Scientist: The site on this DUF1579 domain-containing protein mixes aromatic rings and exposed hydrophobic loop residues with polar groups. A binder has to cover the greasy surface without stranding those groups away from water. Ours is a helical minibinder of 91 residues.

The target sequence is: MNPIETLAACAGTWSGPSTLQDPINNVAEESASTLVVTPVLGGRFVRMDYTWAYQGKPQEGSLLVGFDPKANTLSAQLIDTWHVGYGVMAFTGSPGADRTLTVRGSYAAPPGPDWGWRIDVAPGDGTLRITHYNVWPEGKEDLAVDSLYTRA

The starting binder is: MSLEEHKRELRKALAEQERIIGKLRRGENVEETRKLAKRVFRRVMNMLTEFGMSPMTARWAALMFNEAVDEGKLDEALYVFNSVVDKELAR

Folding the sequences together gives this model.
Amino acid sequence: MNPIETLAACAGTWSGPSTLQDPINNVAEESASTLVVTPVLGGRFVRMDYTWAYQGKPQEGSLLVGFDPKANTLSAQLIDTWHVGYGVMAFTGSPGADRTLTVRGSYAAPPGPDWGWRIDVAPGDGTLRITHYNVWPEGKEDLAVDSLYTRA
Amino acid sequence: MSLEEHKRELRKALAEQERIIGKLRRGENVEETRKLAKRVFRRVMNMLTEFGMSPMTARWAALMFNEAVDEGKLDEALYVFNSVVDKELAR
């Protein structure tokens, strides 16, 4: 099964809670989130545009997911007003055994080694779950964001 | 707050955290002192992000600091804290 076709079938408008694990303030913060899933470039990519909030301030982001069937590889790019600011975080991944799409990227953490970031996009029965993990240089993964959507 | 005032408050926090970590090294009121170290760290991270530090930077620093304090890796905890503060003081 082509994983991008599975994600494209999620096209439409979604809403639900998004929970940020905030290690700075040592709290979990939930906000209302909207998500719009849009297949683009003839379905070669799927763009996921979402909203959320941090301490009452509106935030937004976009995750663009693609699949190269010749290489059997996933790609993704993340932009987000809070997490990445003016930057773009790039990801790669492989299709899994289930319907979950997993992609991994990294970011600079000078003076130490790079840290990782993992995103899972998991379509369910009437649901769509997107989770982000902060990945330590040695590989430990801490949940950072958990967004659970249902169709709006 | 001016950059000069910001730096002055950060230097105070460096000294305060040094004293707190010193108490932890001596085993003084460990649970209470761990909470205090984390409170000073949180206050400083909030100051740094208000003054332009990336939340991504603050996130990894907080994860490292909190774990180091909880595991008693006090040199590592102080290294993390000093690294982010010294970077800001060099601006």
């Amino acid at each position: 099964m082509n994983p991008i076709e599975t994600l494209a079938a999620c096209a439409g408008t979604w809403s639900g809670p998004s929970t940020l694990q905030d290690p700075i303030n040592n709290v979990a913060e939930e906000s209302a989130s909207t998500l719009v899933v849009t297949p683009v470039l003839g379905g070669r990519f799927v763009r996921m545009d979402y909203t959320w909030a941090y301490q009452g301030k509106p935030q937004e982001g976009s995750l663009l997911v693609g699949f190269d069937p010749k290489a059997n590889t996933l790609s993704a790019q993340l932009i987000d007003t809070w997490h990445v600011g003016y930057g773009v975080m790039a990801f790669t991944g492989s299709p899994g055994a289930d319907r979950t799409l997993t992609v991994r990227g990294s970011y600079a953490a000078p003076p130490g080694p790079d840290w990782g970031w993992r995103i899972d996009v998991a379509p369910g029965d009437g649901t769509l779950r997107i989770t982000h993990y902060n990945v330590w240089p040695e590989g430990k993964e801490d949940l950072a964001v958990d967004s659970l959507y249902t169709r709006a | 707050m001016s950059l000069e005032e910001h730096k002055r408050e950060l230097r105070k926090a460096l000294a305060e955290q040094e004293r707190i970590i010193g108490k932890l090294r001596r085993g003084e009121n460990v649970e209470e002192t761990r909470k205090l170290a984390k409170r000073v760290f949180r206050r400083v991270m909030n100051m740094l992000t208000e003054f332009g530090m990336s939340p991504m930077t603050a996130r990894w620093a907080a994860l490292m600091f909190n774990e180091a304090v909880d595991e008693g890796k006090l040199d590592e905890a102080l290294y993390v804290f000093n690294s982010v503060v010294d970077k800001e003081l060099a601006r």

Colleague: All the structures and binding outcomes here are computed, and none is measured. Each design alters the binder that is the running best and is compared with it.

Scientist: Binder Trp60 lies against target Tyr107, Ala109 and Trp115, and binder Ala62 against target Pro23 and Ile24. Does Trp60→Leu + Ala62→Val strengthen the binder's hold?

Colleague: No, predicted binding gets far weaker. No reliable bound arrangement emerges, so contacts cannot explain the loss or assign it to either substitution.

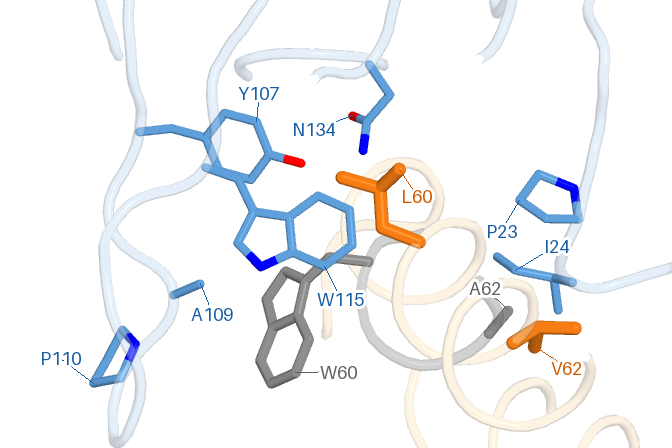
Trp60→Leu + Ala62→Val overlaid on the earlier pose, with old side chains gray, new ones orange and target residues, including Pro23, Tyr107 and Trp115, blue. In every panel, a dashed line is a polar contact in that particular model; a bond that most other predictions lack is treated as absent in the text.

Scientist: Binder Arg59 hydrogen-bonds to the target's Gln21 backbone and touches its Pro23 and Trp117. Binder Leu63 meets target Pro23, Trp115, Asn134 and Trp136. Does Arg59→Met + Leu63→Phe enhance binding?

Colleague: No, it reduces predicted binding. Methionine trades the hydrogen bond for contact with target Trp82, and phenylalanine additionally reaches target Asp142. This pair alone cannot show which is responsible.

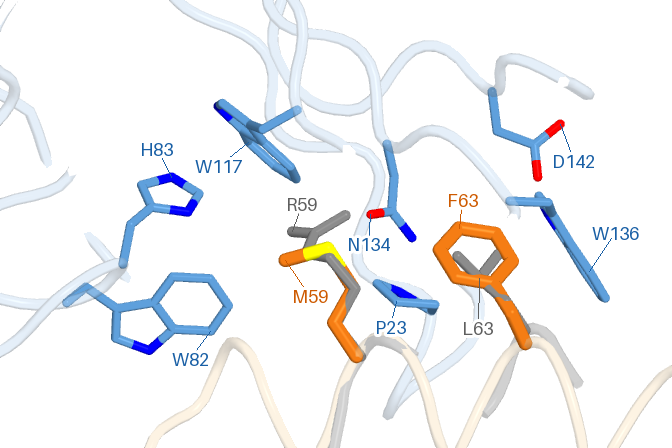
Arg59→Met + Leu63→Phe near target Pro23, Trp82, Trp136 and Asp142.

Scientist: Asn46, in the binder's second helix, hydrogen-bonds to target Asn25. Suppose Asn46→Ser is introduced. What happens?

Colleague: Binding is expected to weaken. Serine makes no lasting target contact, probably because it is too short to span the gap.

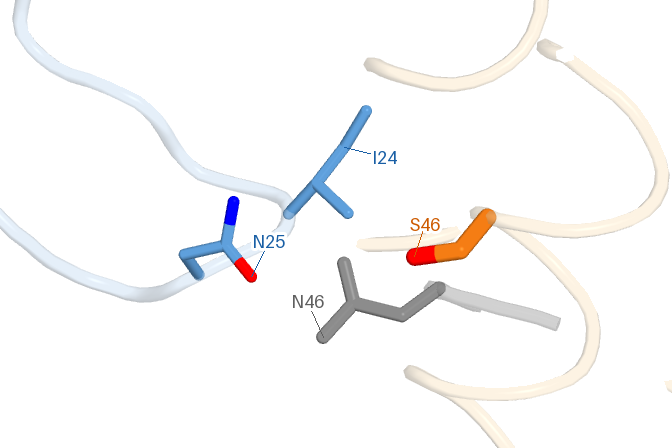
Asn46→Ser beside target Ile24 and Asn25.

Scientist: Binder Glu67 touches target Trp136 and pairs with target Lys140, but sits near the target's like-charged Glu138. Binder Trp60 still lies on target Tyr107, Ala109 and Trp115. Does Trp60→Ala + Glu67→Arg strengthen the hold?

Colleague: Yes, modelled binding strengthens, and this becomes the running best. Alanine still touches Tyr107 and Trp115, while arginine keeps Trp136 and forms a salt bridge with Glu138. Binder Thr57 gains a hydrogen bond to the target's Ala108 backbone. Less bulk may let the third helix settle, and the charge reversal may help, but their effects are not separated.

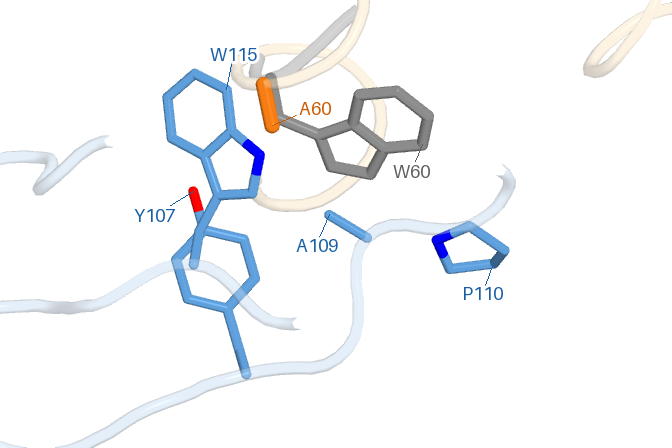
Trp60→Ala against target Tyr107, Ala109 and Trp115.

Scientist: Binder Ala58 touches target Ile24, and the new Ala60 faces those two aromatic rings. Does Ala58→Ile + Ala60→Leu enhance binding?

Colleague: No, computed binding falls. Isoleucine keeps Ile24 and leucine adds target Ala109, but binder Thr57 loses its hydrogen bond and binder Met56 leaves target Met89 and Trp117. The extra bulk plausibly displaces the helix.

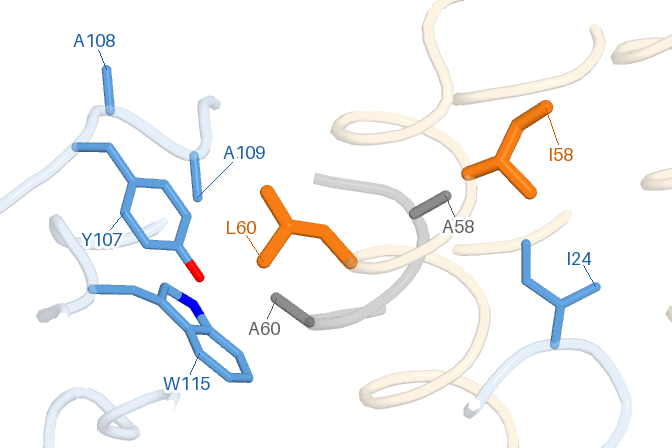
Ala58→Ile + Ala60→Leu near target Ile24, Tyr107 and Trp115.

Scientist: Tyr79, in the binder's fourth helix, rests on target Pro111. What would Tyr79→Val do?

Colleague: Little change is predicted, so tyrosine stays. Valine has no persistent target contact, suggesting that this ring contributes little.

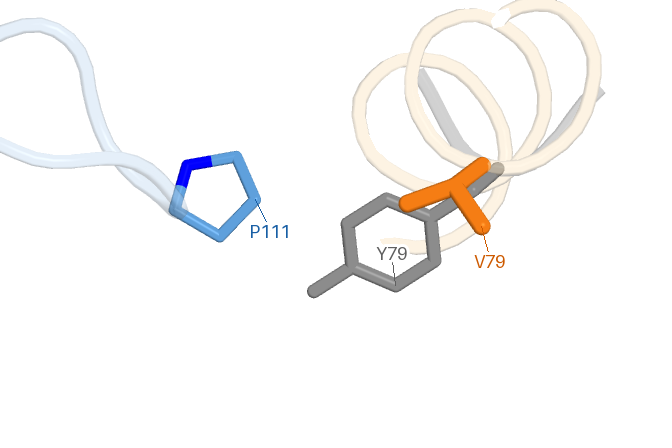
Tyr79→Val beside target Pro111.

Scientist: Binder Asn66 hydrogen-bonds to the backbone of target Pro23. Does Asn66→Gly tighten the hold?

Colleague: No, predicted binding gets weaker. The bond disappears, and binder Ala62 also loses contact with Pro23. The amide probably helps secure the third helix against that loop, and glycine may loosen the helix too.

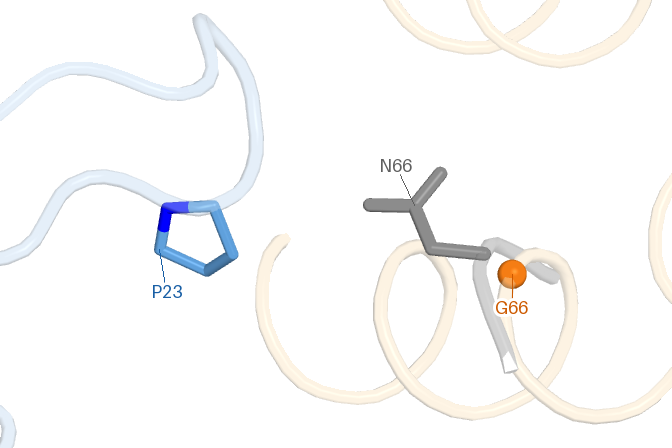
Asn66→Gly beside target Pro23.

Scientist: Binder Leu63 sits among target Pro23, Trp115, Asn134 and Trp136, while binder Lys87 only grazes target Pro110. Does Leu63→Ile + Lys87→Arg enhance binding?

Colleague: No, it reduces modelled binding. Arginine settles against Pro110, but isoleucine loses Asn134, and binder Arg59 loses contacts with target Trp82 and His83. Branching close to the backbone may fit poorly at 63, though that substitution is not isolated.

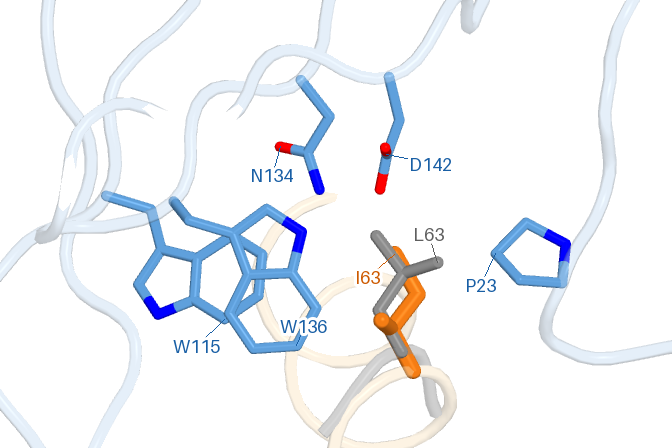
Leu63→Ile among target Pro23, Trp115, Asn134 and Trp136.

Scientist: In the running best, binder Arg59 touches target Pro23, Trp82 and Trp117 and hydrogen-bonds to target His83. Suppose Arg59→Met comes alone?

Colleague: Predicted binding improves, and methionine is carried forward. It keeps that packing without the hydrogen bond, probably suiting the hydrophobic surroundings better than a charge does. This points to Phe63 as the trouble in the earlier pair, although the background differs.

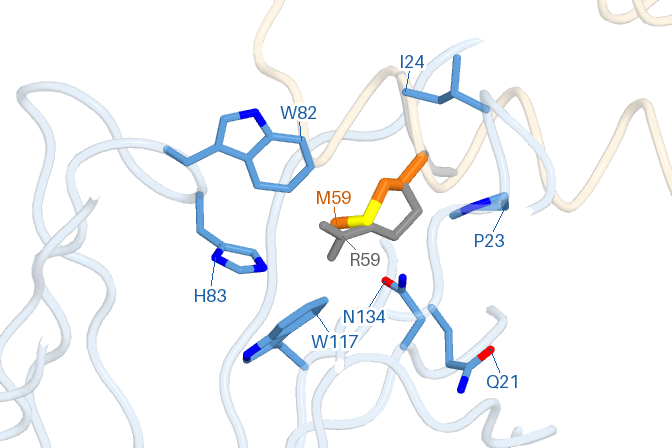
Arg59→Met among target Pro23, Trp82, His83 and Trp117.

Scientist: Binder Leu63 still contacts target Pro23, Trp115, Asn134 and Trp136. Does Leu63→His strengthen the hold?

Colleague: No, computed binding stays roughly where it is, and leucine remains. Histidine keeps those neighbours and hydrogen-bonds to target Asp142, which may only repay the cost of burying a polar ring. Phenylalanine cannot offer that bond.

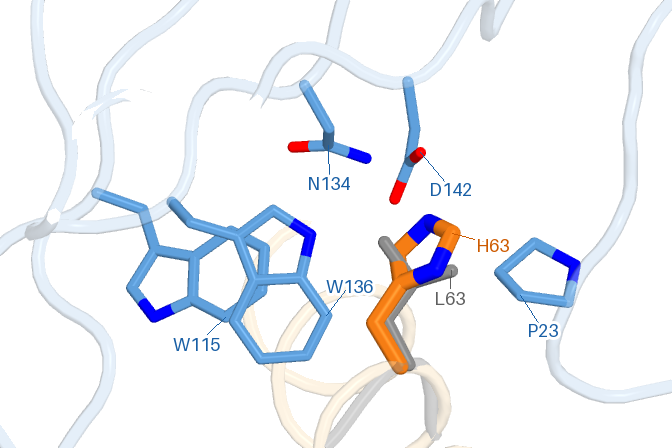
Leu63→His near target Trp115, Trp136 and Asp142.

Scientist: Pro55 begins the binder's third helix and leans on target Trp82. Does Pro55→Gly enhance binding?

Colleague: Yes, it enhances predicted binding and joins the running best. Glycine makes a backbone-to-backbone hydrogen bond with Trp82, while the backbone of binder Met56 gains bonds to the target's His83 backbone and Tyr107. Removing proline's ring frees an amide hydrogen and probably permits a closer approach, outweighing contacts lost farther along the helix.

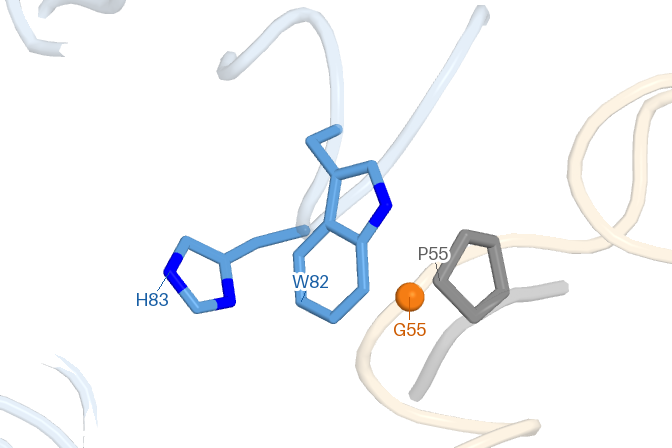
Pro55→Gly beside target Trp82 and His83.

Scientist: Binder Met56 nestles among target His83, Met89, Tyr107 and Trp117, and binder Arg67 meets target Trp136 and Glu138. What would follow from Met56→Trp + Arg67→Phe?

Colleague: Binding is expected to weaken. Tryptophan keeps methionine's contacts and adds target Val84, while phenylalanine keeps Trp136 but loses the salt bridge. Crowding at 56 or the change at 67 could be responsible.

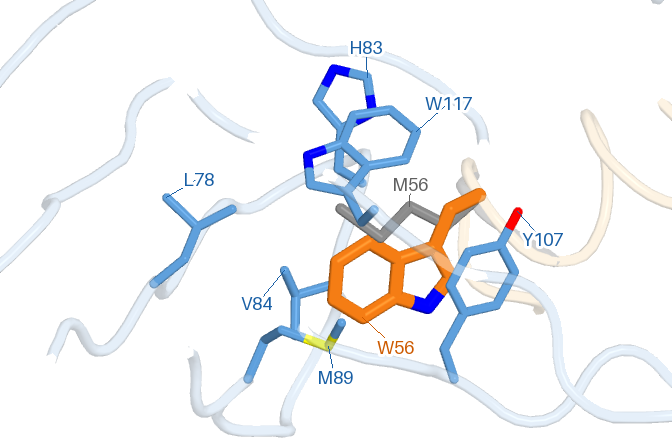
Met56→Trp among target His83, Val84, Met89, Tyr107 and Trp117.

Scientist: Binder Ala62 lies against target Pro23 and Ile24. Does Ala62→Glu strengthen the hold?

Colleague: No, modelled binding is about level, so alanine stays. Glutamate retains only Ile24. Binder Arg42 gains a salt bridge to target Asp22 while binder Asn46 loses its hydrogen bond, so gains and losses may cancel.

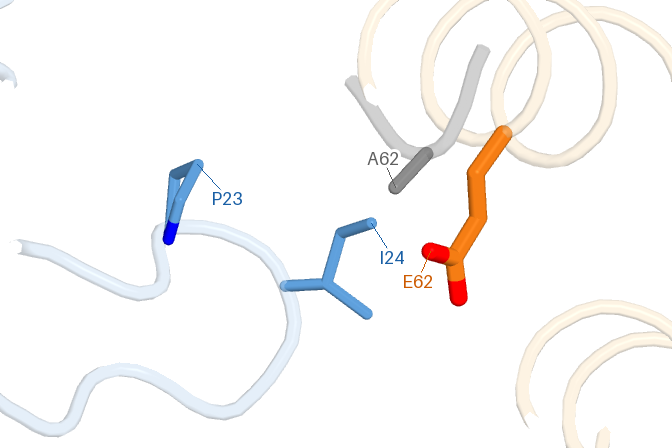
Ala62→Glu beside target Pro23 and Ile24.

Scientist: Binder Arg67 still lies on target Trp136 and pairs with target Glu138. Does Arg67→Ile enhance binding?

Colleague: No, predicted binding is essentially unaltered, and arginine stays. Isoleucine touches Trp136 without the salt bridge. That bridge therefore seems dispensable, which casts more suspicion on Trp56 in the earlier pair.

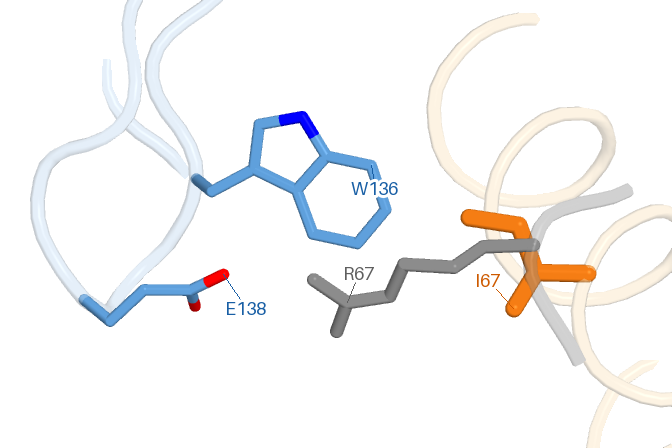
Arg67→Ile near target Trp136 and Glu138.

Scientist: In the binder's second helix, Arg42 touches target Ile24 and Asn25, and Met45 also touches Ile24. Suppose Arg42→Gly + Met45→Leu is introduced?

Colleague: Computed binding improves, making this the running best. Glycine hardly reaches Ile24, while leucine maintains contact with it. The contacts don't explain the gain, and neither substitution can take sole credit.

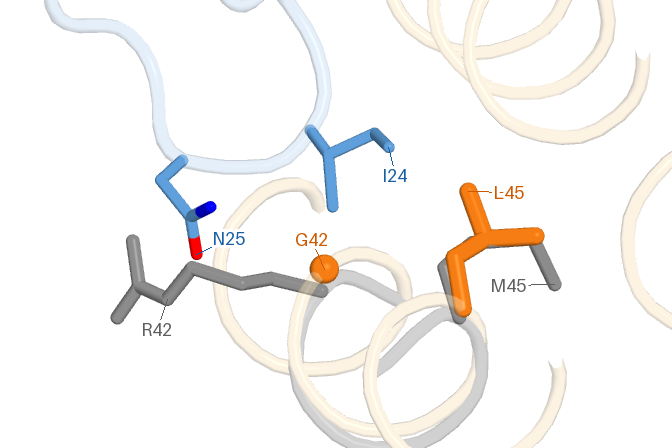
Arg42→Gly + Met45→Leu beside target Ile24 and Asn25.

Scientist: Binder Met64 rests against target Trp115. Does Met64→Glu strengthen the hold?

Colleague: No, predicted binding hardly moves, so methionine stays. Glutamate just brushes target Trp115 and Trp136, perhaps leaving its charge in water at the interface's edge.

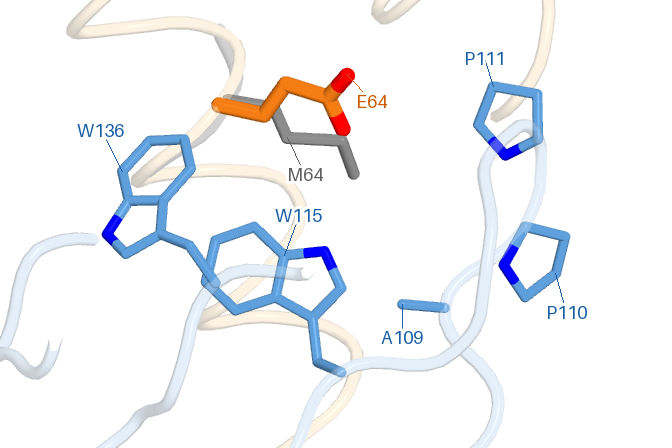
Met64→Glu near target Trp115 and Trp136.

Scientist: Binder Met59 contacts target Pro23, Ile24, Trp82 and Trp117, and binder Ala60 meets target Tyr107 and Trp115. Does Met59→Gly + Ala60→Val enhance binding?

Colleague: No, it reduces modelled binding. Glycine only skims Pro23 and Ile24. Valine keeps alanine's partners, but the binder's hydrogen bonds to target Tyr107 and Ala108 disappear. An emptied space at 59 and extra bulk at 60 could both contribute.

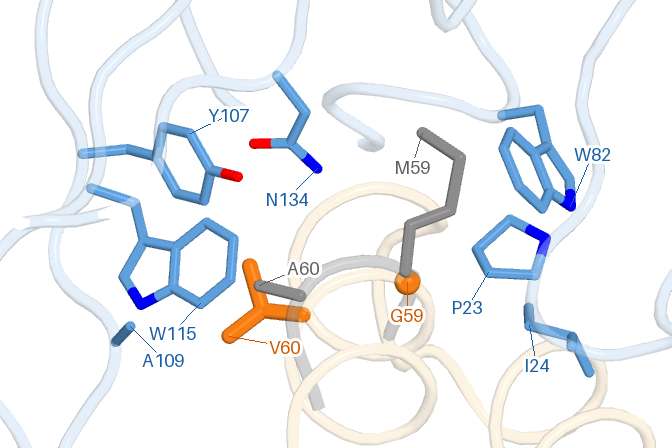
Met59→Gly + Ala60→Val near target Pro23, Trp82, Tyr107 and Trp115.

Scientist: Which design is best overall?

Colleague: The one carrying Arg42→Gly + Met45→Leu + Pro55→Gly + Arg59→Met + Trp60→Ala + Glu67→Arg. It is predicted to bind far better than the start, with a confidently modelled interface.

Its sequence is: MSLEEHKRELRKALAEQERIIGKLRRGENVEETRKLAKRVFGRVLNMLTEFGMSGMTAMAAALMFNRAVDEGKLDEALYVFNSVVDKELAR

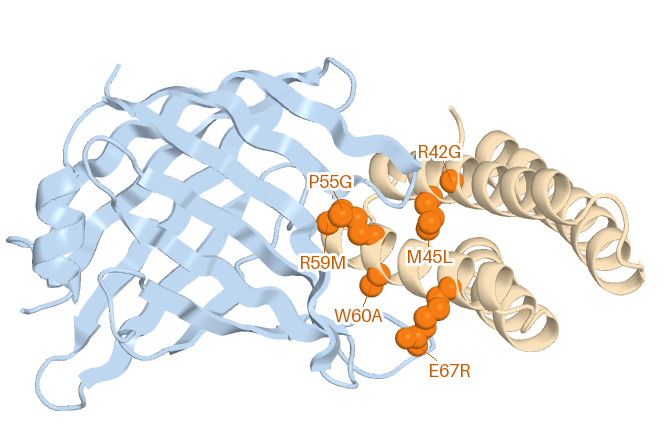
The final complex, with the target pale blue, the binder pale orange and side chains that differ from the start as orange spheres.

Scientist: So what does this target want from a binder?

Colleague: The predictions favor a helix seated closely against its aromatic surface. On the binder, that means glycine at 55 for backbone hydrogen bonding, and flexible, hydrophobic methionines at 56 and 59 around target Trp117. Alanine appears to suit 60, though it is only ever changed in pairs, and leucine or histidine suits 63. Binder Asn46 and Asn66 supply hydrogen bonds to the target's Asn25 and Pro23 backbone, while binder Leu45, favored together with Gly42, covers target Ile24. Binder positions 62, 64, 67 and 79 each tolerate at least one quite different side chain.

The predictions argue against shortening those asparagines and, less certainly, against stripping the side chain from 59, adding bulk at 56, 58 or 60, or placing phenylalanine or isoleucine at 63. Extra contacts seem to help only when the helix can still sit close.